Side-chain replacements in a nanobody against a GyrI-like protein

The target is a GyrI-like small molecule binding domain-containing protein, with this sequence: MTQEKTETDICCPEFDPTPWNKKIFNWKNKKFIKDNVFTFFYMPVNFAKVLGRMNKKMEAAQTESPDWMCLAEHTSGWNMDIYLAVDKEIPDAQNLEMNGDFASKVYEGSFKEIGNWGKDFASWCEKNNYKPAKTYLWYTTCPKCAKKYGKNYVVYVAEIEKA

The starting binder is a nanobody, numbered sequentially along its chain: QVQLVESGGGLVQAGGSLTLSCVASGRSLGNYEIGWFRQAPGKEREFVAAIMWRNGSTNYADSVKGRFTISRDDAKNTVYLQMNSLKPEETAVYYCAAWFLGGFGLTERSASYWGQGTQVTVSS

Folding the sequences together gives this model.
Amino acid sequence: MTQEKTETDICCPEFDPTPWNKKIFNWKNKKFIKDNVFTFFYMPVNFAKVLGRMNKKMEAAQTESPDWMCLAEHTSGWNMDIYLAVDKEIPDAQNLEMNGDFASKVYEGSFKEIGNWGKDFASWCEKNNYKPAKTYLWYTTCPKCAKKYGKNYVVYVAEIEKA
Amino acid sequence: QVQLVESGGGLVQAGGSLTLSCVASGRSLGNYEIGWFRQAPGKEREFVAAIMWRNGSTNYADSVKGRFTISRDDAKNTVYLQMNSLKPEETAVYYCAAWFLGGFGLTERSASYWGQGTQVTVSS
């Protein structure tokens, strides 16, 4: 938004699905910082707080998050690992890189469709001979912003084996 | 596409034990959590237990904790539900289900695939 809030850990920017829908791309040393979010039976509890501390580290390191990409991996009903893209390594953060070929597909709508989205993503990969390995969800829009924009997008991002 | 086939249901006395199996066929099982719902006559389906394929993390409904154990056998693409100390109110059709990436709370609506069900009857 134009003005400021205090923390500036702000509402998500409006997402453009075009570069990510039904796309294949290659990452070489794409940089992320990792943190984890407490979930109560898969429901994030402190997501905003965790993003806030990650953003403070990026601000201190004078870095930005490419595409505001935040990949998520639910590791249990009580924990979700998140990976926030960064443009350089950040001191005092858990840095990692991702390499390889990836496939992405964008879904728009209510989380009531999550079962259908998972099924569709798997079918899309199969039809195109993509062999998905580890798959992440990119939550592009918080609930507040989803109401403001009138849209909610979730991107499935999977490592794939090259054909 | 994932197909789920349950087996192992049957009649058992209260206090007894039974093991259910769910054979999963499909690609990339590592992206799924697989587990069980059950539906007693006249009631809604309810969650029982699930296991994440990639890391073995488990979830149990409070009503079965300590009595039921879920596990998997990677070589057989099979999920097992060991049910001990069975109670008559656990009489139900037990359905295997699969949730892509954990399905946000392992609900009936968030499941991507379902099996056909296997009957478990616990006599008093």
């Amino acid at each position: 938004m134009t003005q400021e809030k205090t923390e500036t850990d702000i509402c998500c920017p409006e997402f453009d699905p075009t570069p990510w829908n039904k796309k294949i791309f290659n990452w070489k040393n794409k940089k992320f910082i990792k943190d984890n979010v407490f979930t109560f039976f898969y429901m994030p509890v402190n997501f905003a707080k965790v993003l806030g501390r990650m953003n403070k580290k990026m601000e201190a390191a004078q870095t930005e998050s490419p595409d505001w990409m935040c990949l998520a991996e639910h590791t249990s009903g009580w924990n979700m690992d998140i990976y926030l893209a960064v443009d350089k390594e950040i001191p005092d953060a858990q840095n990692l890189e991702m390499n390889g070929d990836f496939a992405s597909k964008v879904y728009e709508g209510s989380f009531k469709e999550i079962g259908n989205w998972g099924k569709d993503f798997a079918s899309w990969c199969e039809k195109n001979n993509y062999k998905p390995a580890k798959t992440y969800l990119w939550y592009t829009t918080c609930p507040k912003c989803a109401k403001k924009y009138g849209k909610n997008y979730v991107v499935y991002v999977a490592e794939i084996e090259k054909a | 596409q994932v197909q789920l086939v349950e087996s192992g249901g049957g009649l058992v006395q209260a206090g007894g034990s039974l093991t259910l199996s769910c054979v999963a066929s499909g690609r990339s099982l590592g992206n799924y959590e697989i587990g069980w719902f059950r539906q007693a006559p006249g009631k809604e389906r309810e969650f029982v237990a699930a296991i994440m394929w990639r890391n073995g993390s488990t979830n149990y409904a409070d009503s079965v904790k300590g009595r039921f154990t879920i596990s998997r056998d990677d070589a057989k693409n099979t999920v097992y539900l060991q049910m001990n100390s069975l109670k008559p109110e656990e009489t139900a059709v037990y359905y295997c289900a699969a949730w892509f990436l954990g399905g946000f709370g392992l609900t009936e609506r968030s499941a991507s695939y379902w099996g056909q069900g296997t009957q478990v009857t616990v006599s008093s």

All structures and effects on binding described here are computed predictions, and none has been tested by experiment.

L106Y, in the binder's CDR3, is expected to hurt badly compared with the starting design, which serves as the initial reference. L106 rests against the target's aromatic loop residues F41 and Y42, a natural match for a hydrophobic side chain. With tyrosine there, the model cannot place the binder reliably. The longer, more rigid side chain may not fit with its neighbors as they stand.

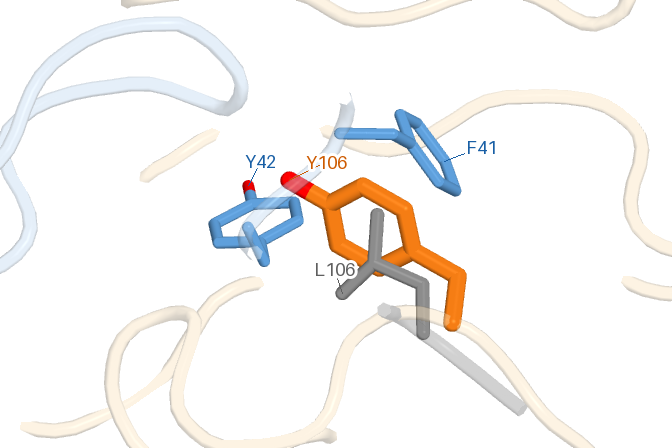
L106Y is overlaid on the reference near target F41 and Y42, with the old side chain gray, the new one orange and target residues blue. In every panel, a dashed line is a polar contact in that particular model; the description keeps to bonds found in a majority of the models.

F100Y+G105M+L106Y, all in CDR3, is expected to help and becomes the reference. Y100 keeps the phenylalanine's contacts with target G118, F121 and T135, exchanges Y156 for A122 and P132, and adds a hydrogen bond to T135, which a hydroxyl makes possible. M105 only grazes target K112, where glycine had grazed F41 and Y42, and Y106 just brushes Y42. Binder F104 gains contact with Y42, while F47 and N59 lose F41. No single replacement can take the credit, but the effect of L106Y evidently depends on its surroundings.

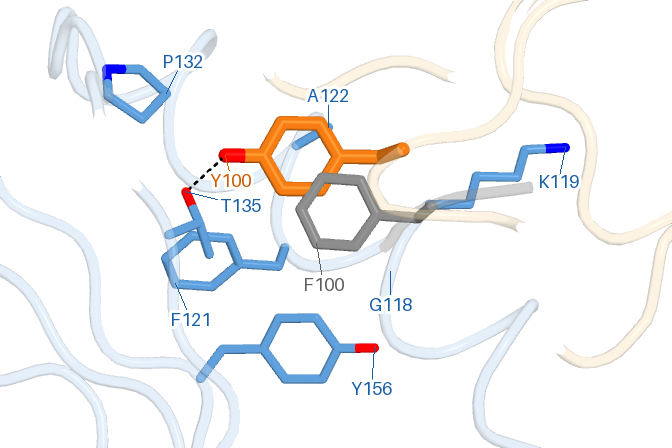
F100Y is shown with target G118, F121, A122, P132, T135 and Y156.

R54H, in CDR2, is predicted to hurt severely. R54 lies along K134 on a target strand, and the histidine variant has no dependable bound arrangement. Both original side chains are positive, so their contact probably relies on their long hydrocarbon segments, which a short imidazole side chain would struggle to reproduce.

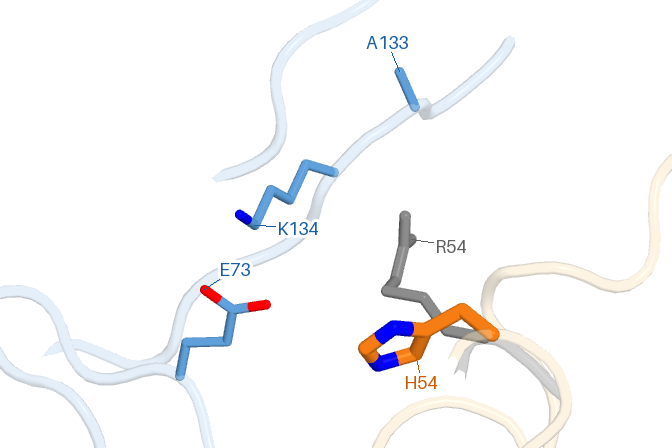
R54H is superimposed on the reference beside target E73, A133 and K134.

A large loss is expected from S28Y+N31H+F104W. In CDR1, S28 hydrogen bonds to the backbone of target P132, and N31 to the backbone of P132 and A133 and to T135. In CDR3, F104 sits among target Y42, H74, I114 and L137. All three replacements add bulk and could disrupt these close fits, but the resulting complex is too uncertain to show which is responsible.

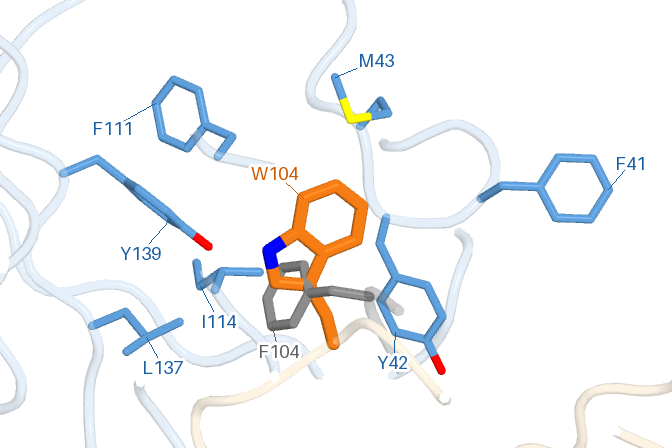
F104W is overlaid on the reference among target F41, Y42, M43, F111, I114, L137 and Y139.

F104L on its own is also expected to hurt greatly. Of the phenylalanine's partners on the target, leucine keeps H74 and loses Y42, I114 and L137. The binder shifts, giving up the hydrogen bond from its S28 to the P132 backbone and the contact of its S57 with target S76. Hydrophobicity alone seems insufficient here, and spanning the pocket probably takes a broad, flat ring.

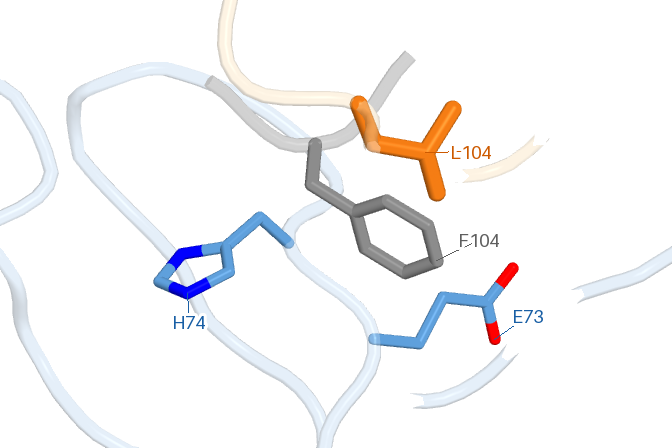
F104L is shown near target E73 and H74, with the old binder laid onto the new pose.

G103A is expected to hurt. This CDR3 glycine makes only glancing contact with target Y42, and alanine has no consistent contact at all. So little is lost that the contacts do not explain the result. Glycine may permit a backbone turn that even a methyl group disfavors.

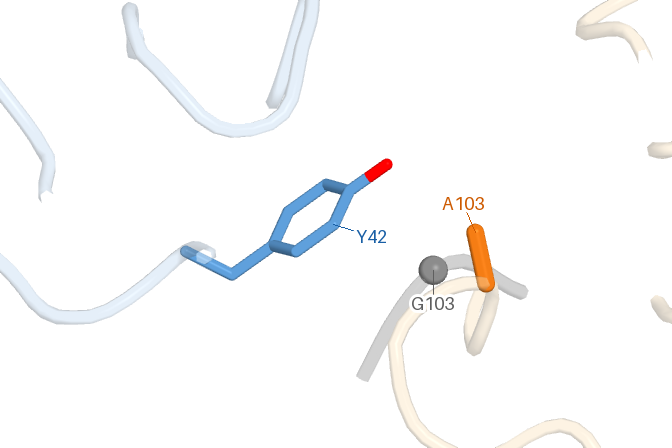
G103A is shown beside target Y42.

With G103D, the predicted damage is large. The light touch on target Y42 gives way to a complex that the model cannot resolve with confidence. Aspartate would restrict the backbone, as alanine does, and also put a charge next to the pocket-filling F104 of the binder. Both results suggest that this position works best without a side chain.

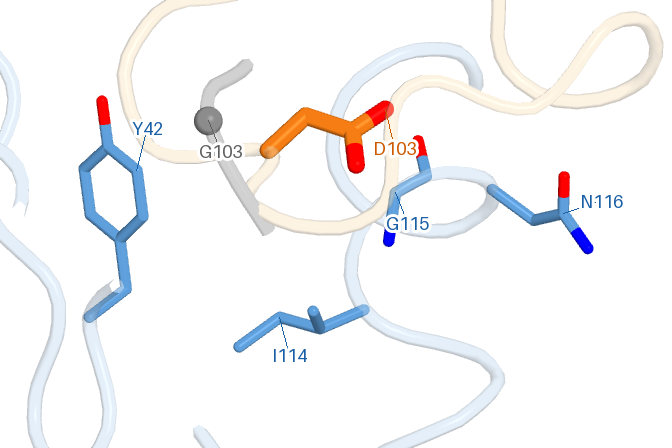
G103D is laid onto the reference pose near target Y42, I114, G115 and N116.

L101F is expected to hurt substantially. The CDR3 leucine nestles against T135, L137 and Y156 on the target's strands, whereas the phenylalanine variant finds no reliable placement. Both residues are hydrophobic, so shape is the likely problem: a rigid ring may be too large for a space that suits a branched aliphatic side chain.

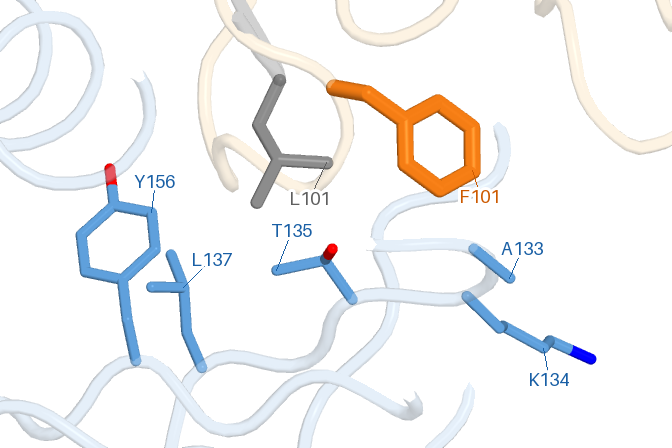
L101F is shown with target A133, K134, T135, L137 and Y156.

Y100H+S110Y, both in CDR3, is likewise predicted to hurt a great deal. Y100 covers target G118, F121, A122 and P132 and hydrogen bonds to T135, while S110 lies against G115 and N116 on the helix. The variant's binding geometry is uncertain. Histidine may be too short and polar to stand in for tyrosine, or the new tyrosine may crowd the helix, and the two effects cannot be separated.

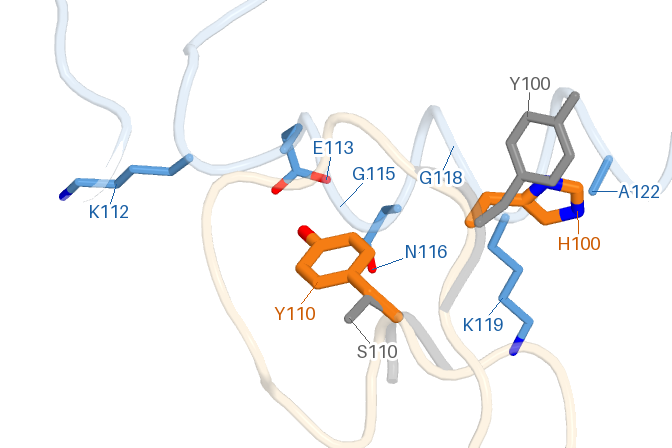
Y100H+S110Y is overlaid on the reference with target K112, E113, G115, N116, G118, K119 and A122.

F104Y is expected to make little difference, and the reference keeps phenylalanine. Tyrosine retains target Y42, H74 and I114 but loses L137. Elsewhere, binder Y106 gains a hydrogen bond to Y42, while Y100 loses P132 and L101 loses T135 and Y156. Set beside the leucine result, this suggests that the six-membered aromatic ring is what matters, with the hydroxyl tolerated but offering no net gain.

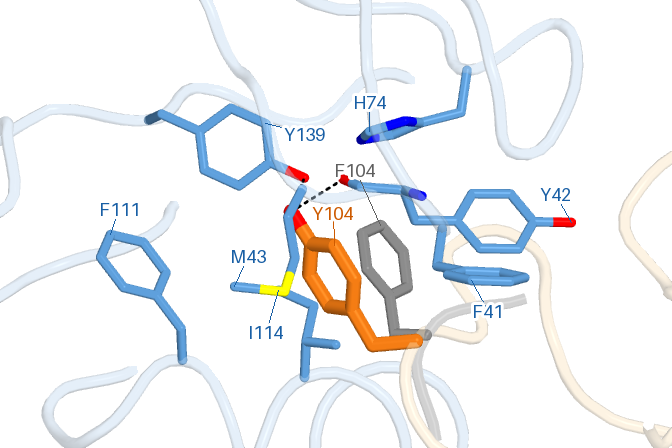
F104Y is shown among target F41, Y42, M43, H74, F111, I114 and Y139.

For S110R+A111G in CDR3, the expected effect is strongly harmful. Binder S110 fits against target G115 and N116, and the backbone of A111 hydrogen bonds to target K119. No trustworthy complex emerges after the change. Arginine brings bulk and positive charge toward a lysine-bearing helix, and glycine could loosen the loop, so either might be the cause.

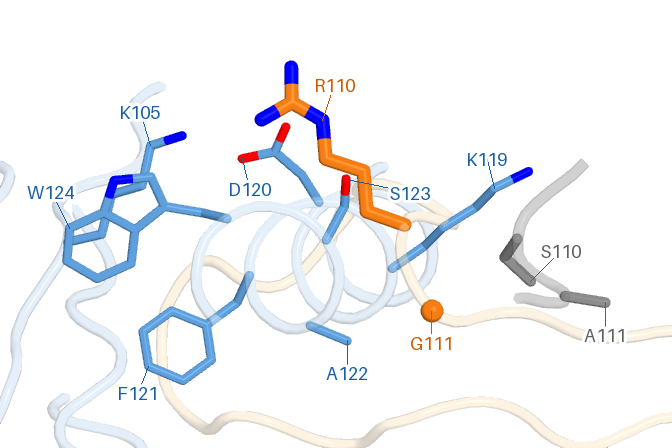
S110R+A111G is superimposed on the reference with target K105 and the stretch from K119 to W124.

E33S+Y100M is expected to hurt markedly. E33, in CDR1, only skims target Y42 in this reference, whereas Y100 has a broad footprint around F121 and a hydrogen bond to T135. The model cannot settle on how the variant binds. Methionine lacks both the ring and the hydroxyl, making it a plausible cause, although shortening E33 may also contribute.

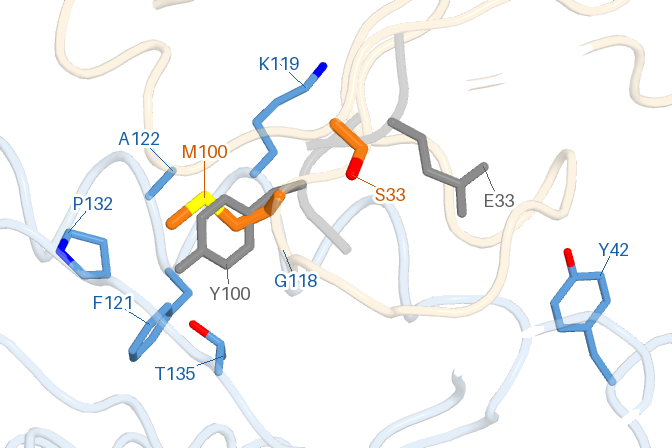
Y100M+E33S is shown with target Y42, G118, K119, F121, A122, P132 and T135.

Y113T, at the end of CDR3, is expected to help and is carried into the reference. The tyrosine hydrogen bonds to target E126, while the shorter threonine makes no lasting contact with the target. Meanwhile, binder E33 regains a hydrogen bond to target Y42 that it had in the starting design. The local contacts do not account for the gain, though the binder may seat itself a little differently once the link to E126 is gone.

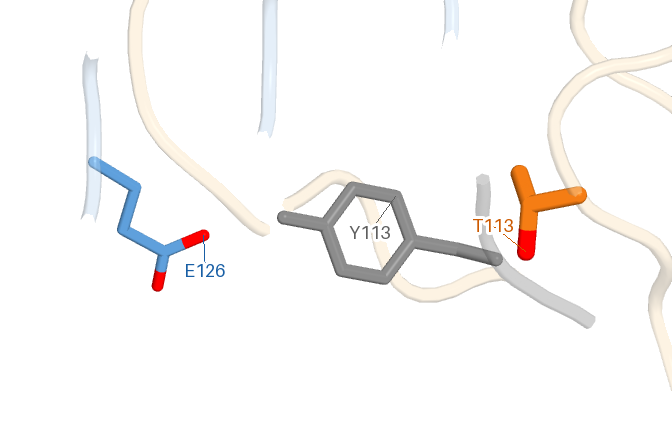
Y113T is shown beside target E126.

S28P+G102L is predicted to hurt heavily. Binder S28 hydrogen bonds to the P132 backbone, and G102 in CDR3 lightly touches target Y42. The variant cannot be positioned with any certainty. Proline has neither a hydroxyl nor a backbone NH to donate a hydrogen bond, and leucine could crowd or stiffen the glycine-rich turn. Neither replacement is tested alone.

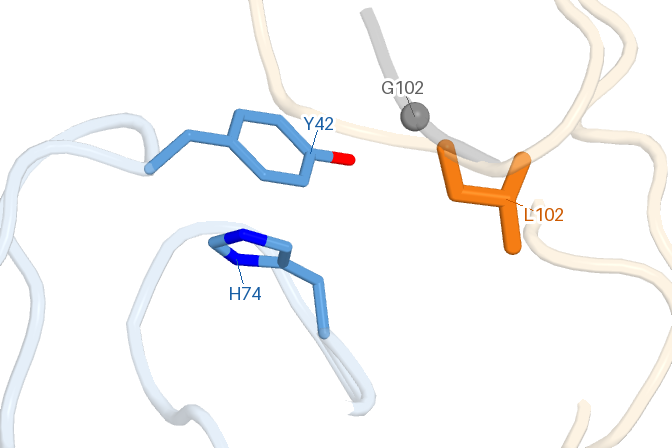
G102L is overlaid on the reference near target Y42 and H74.

An improvement is expected from E108D+T113F in CDR3, and this variant becomes the reference. Neither acidic residue at binder position 108 holds a contact with the target. F113, unlike threonine, lies against target K119 and A122, where its ring can cover the lysine's hydrocarbon stem and the alanine's methyl group. Binder F104 also picks up target M43 and F111, although Y100 loses A122 and A111 loses its hydrogen bond to K119. F113 is the more visible contributor, but D108 could act through the loop's shape.

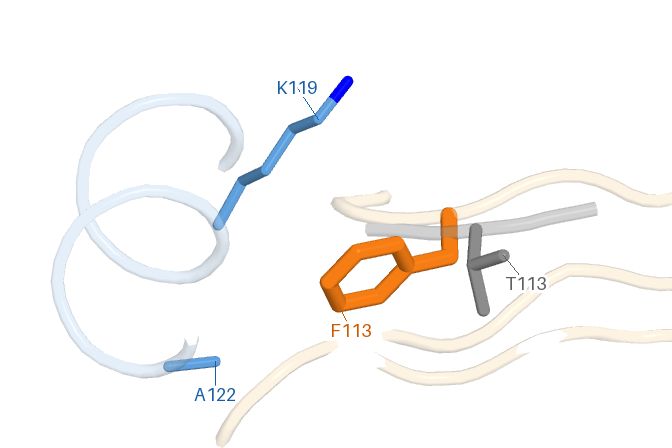
T113F is shown with target K119 and A122.

N55R+Y100H+G103Y is expected to hurt considerably. N55, in CDR2, hydrogen bonds to the backbone of target T75. Y100 now contacts target G118, F121 and Y156 while bonding to T135, and G103 grazes Y42. The variant yields no credible bound structure. A side chain at position 103 has been harmful on its own, making G103Y a reasonable suspect, but the other replacements also disturb existing hydrogen bonds.

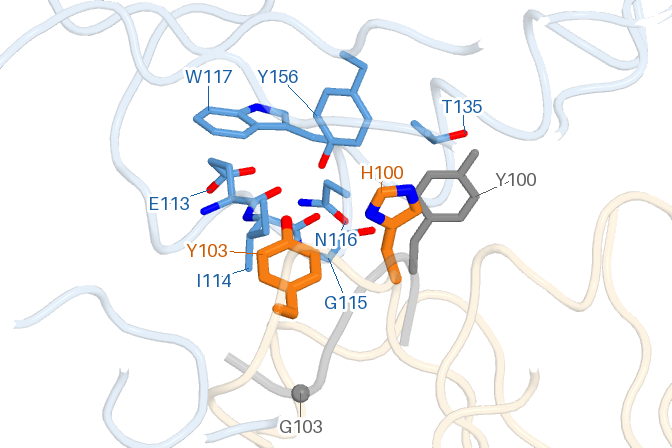
Y100H+G103Y is laid onto the reference pose with target E113 through W117, T135 and Y156.

Y100F+M105T is expected to hurt sharply, leaving the modeled binding arrangement in doubt. Phenylalanine lacks the hydroxyl available to bond with target T135. In this reference, M105 lies against target F40, F41 and M43, and its backbone hydrogen bonds to that of F41. Short, beta-branched threonine would probably cover this hydrophobic loop poorly. Either loss could matter, as the replacements come together.

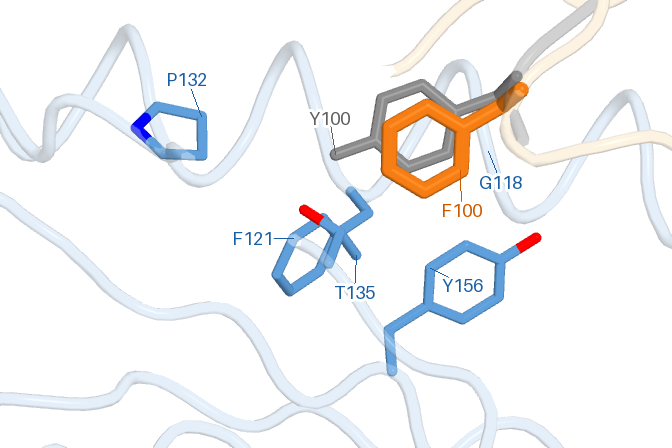
Y100F is shown with target G118, F121, P132, T135 and Y156.

The best design overall carries F100Y+G105M+L106Y+E108D+Y113F relative to the start. It is expected to bind much better than the starting nanobody, and its interface is modeled with confidence. Its sequence is: QVQLVESGGGLVQAGGSLTLSCVASGRSLGNYEIGWFRQAPGKEREFVAAIMWRNGSTNYADSVKGRFTISRDDAKNTVYLQMNSLKPEETAVYYCAAWYLGGFMYTDRSASFWGQGTQVTVSS

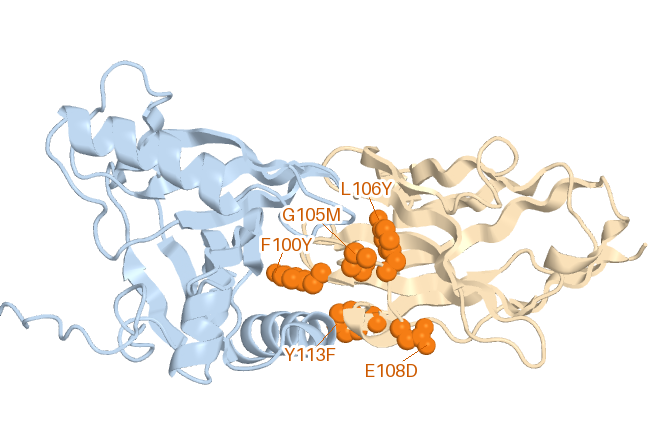
The whole final complex is shown with the target pale blue, the binder pale orange and the side chains that differ from the start as orange spheres.

The predictions favor a binder whose CDR3 supplies closely fitted hydrophobic side chains. Position 104 needs a phenylalanine or tyrosine ring for the pocket lined by target Y42, M43, H74, F111, I114 and L137, and position 101 suits leucine against T135, L137 and Y156. Tyrosine at 100 combines contact with target F121 and a hydrogen bond to T135, methionine at 105 covers the F40 to M43 loop, and phenylalanine at 113 covers K119 and A122. Support for these three comes from combined replacements, as it does for Y106 beside target F41.

Around this core, the models favor keeping small polar residues at binder positions 28, 31 and 55 to hydrogen bond with the target's backbone, and the long R54 alongside target K134. The clearest changes to avoid are a side chain at G103, leucine at 104, phenylalanine at 101, histidine at 54, and tyrosine at 106 without its accompanying replacements. Added bulk at binder positions 102 and 110 also looks unfavorable, though it is only seen together with other changes.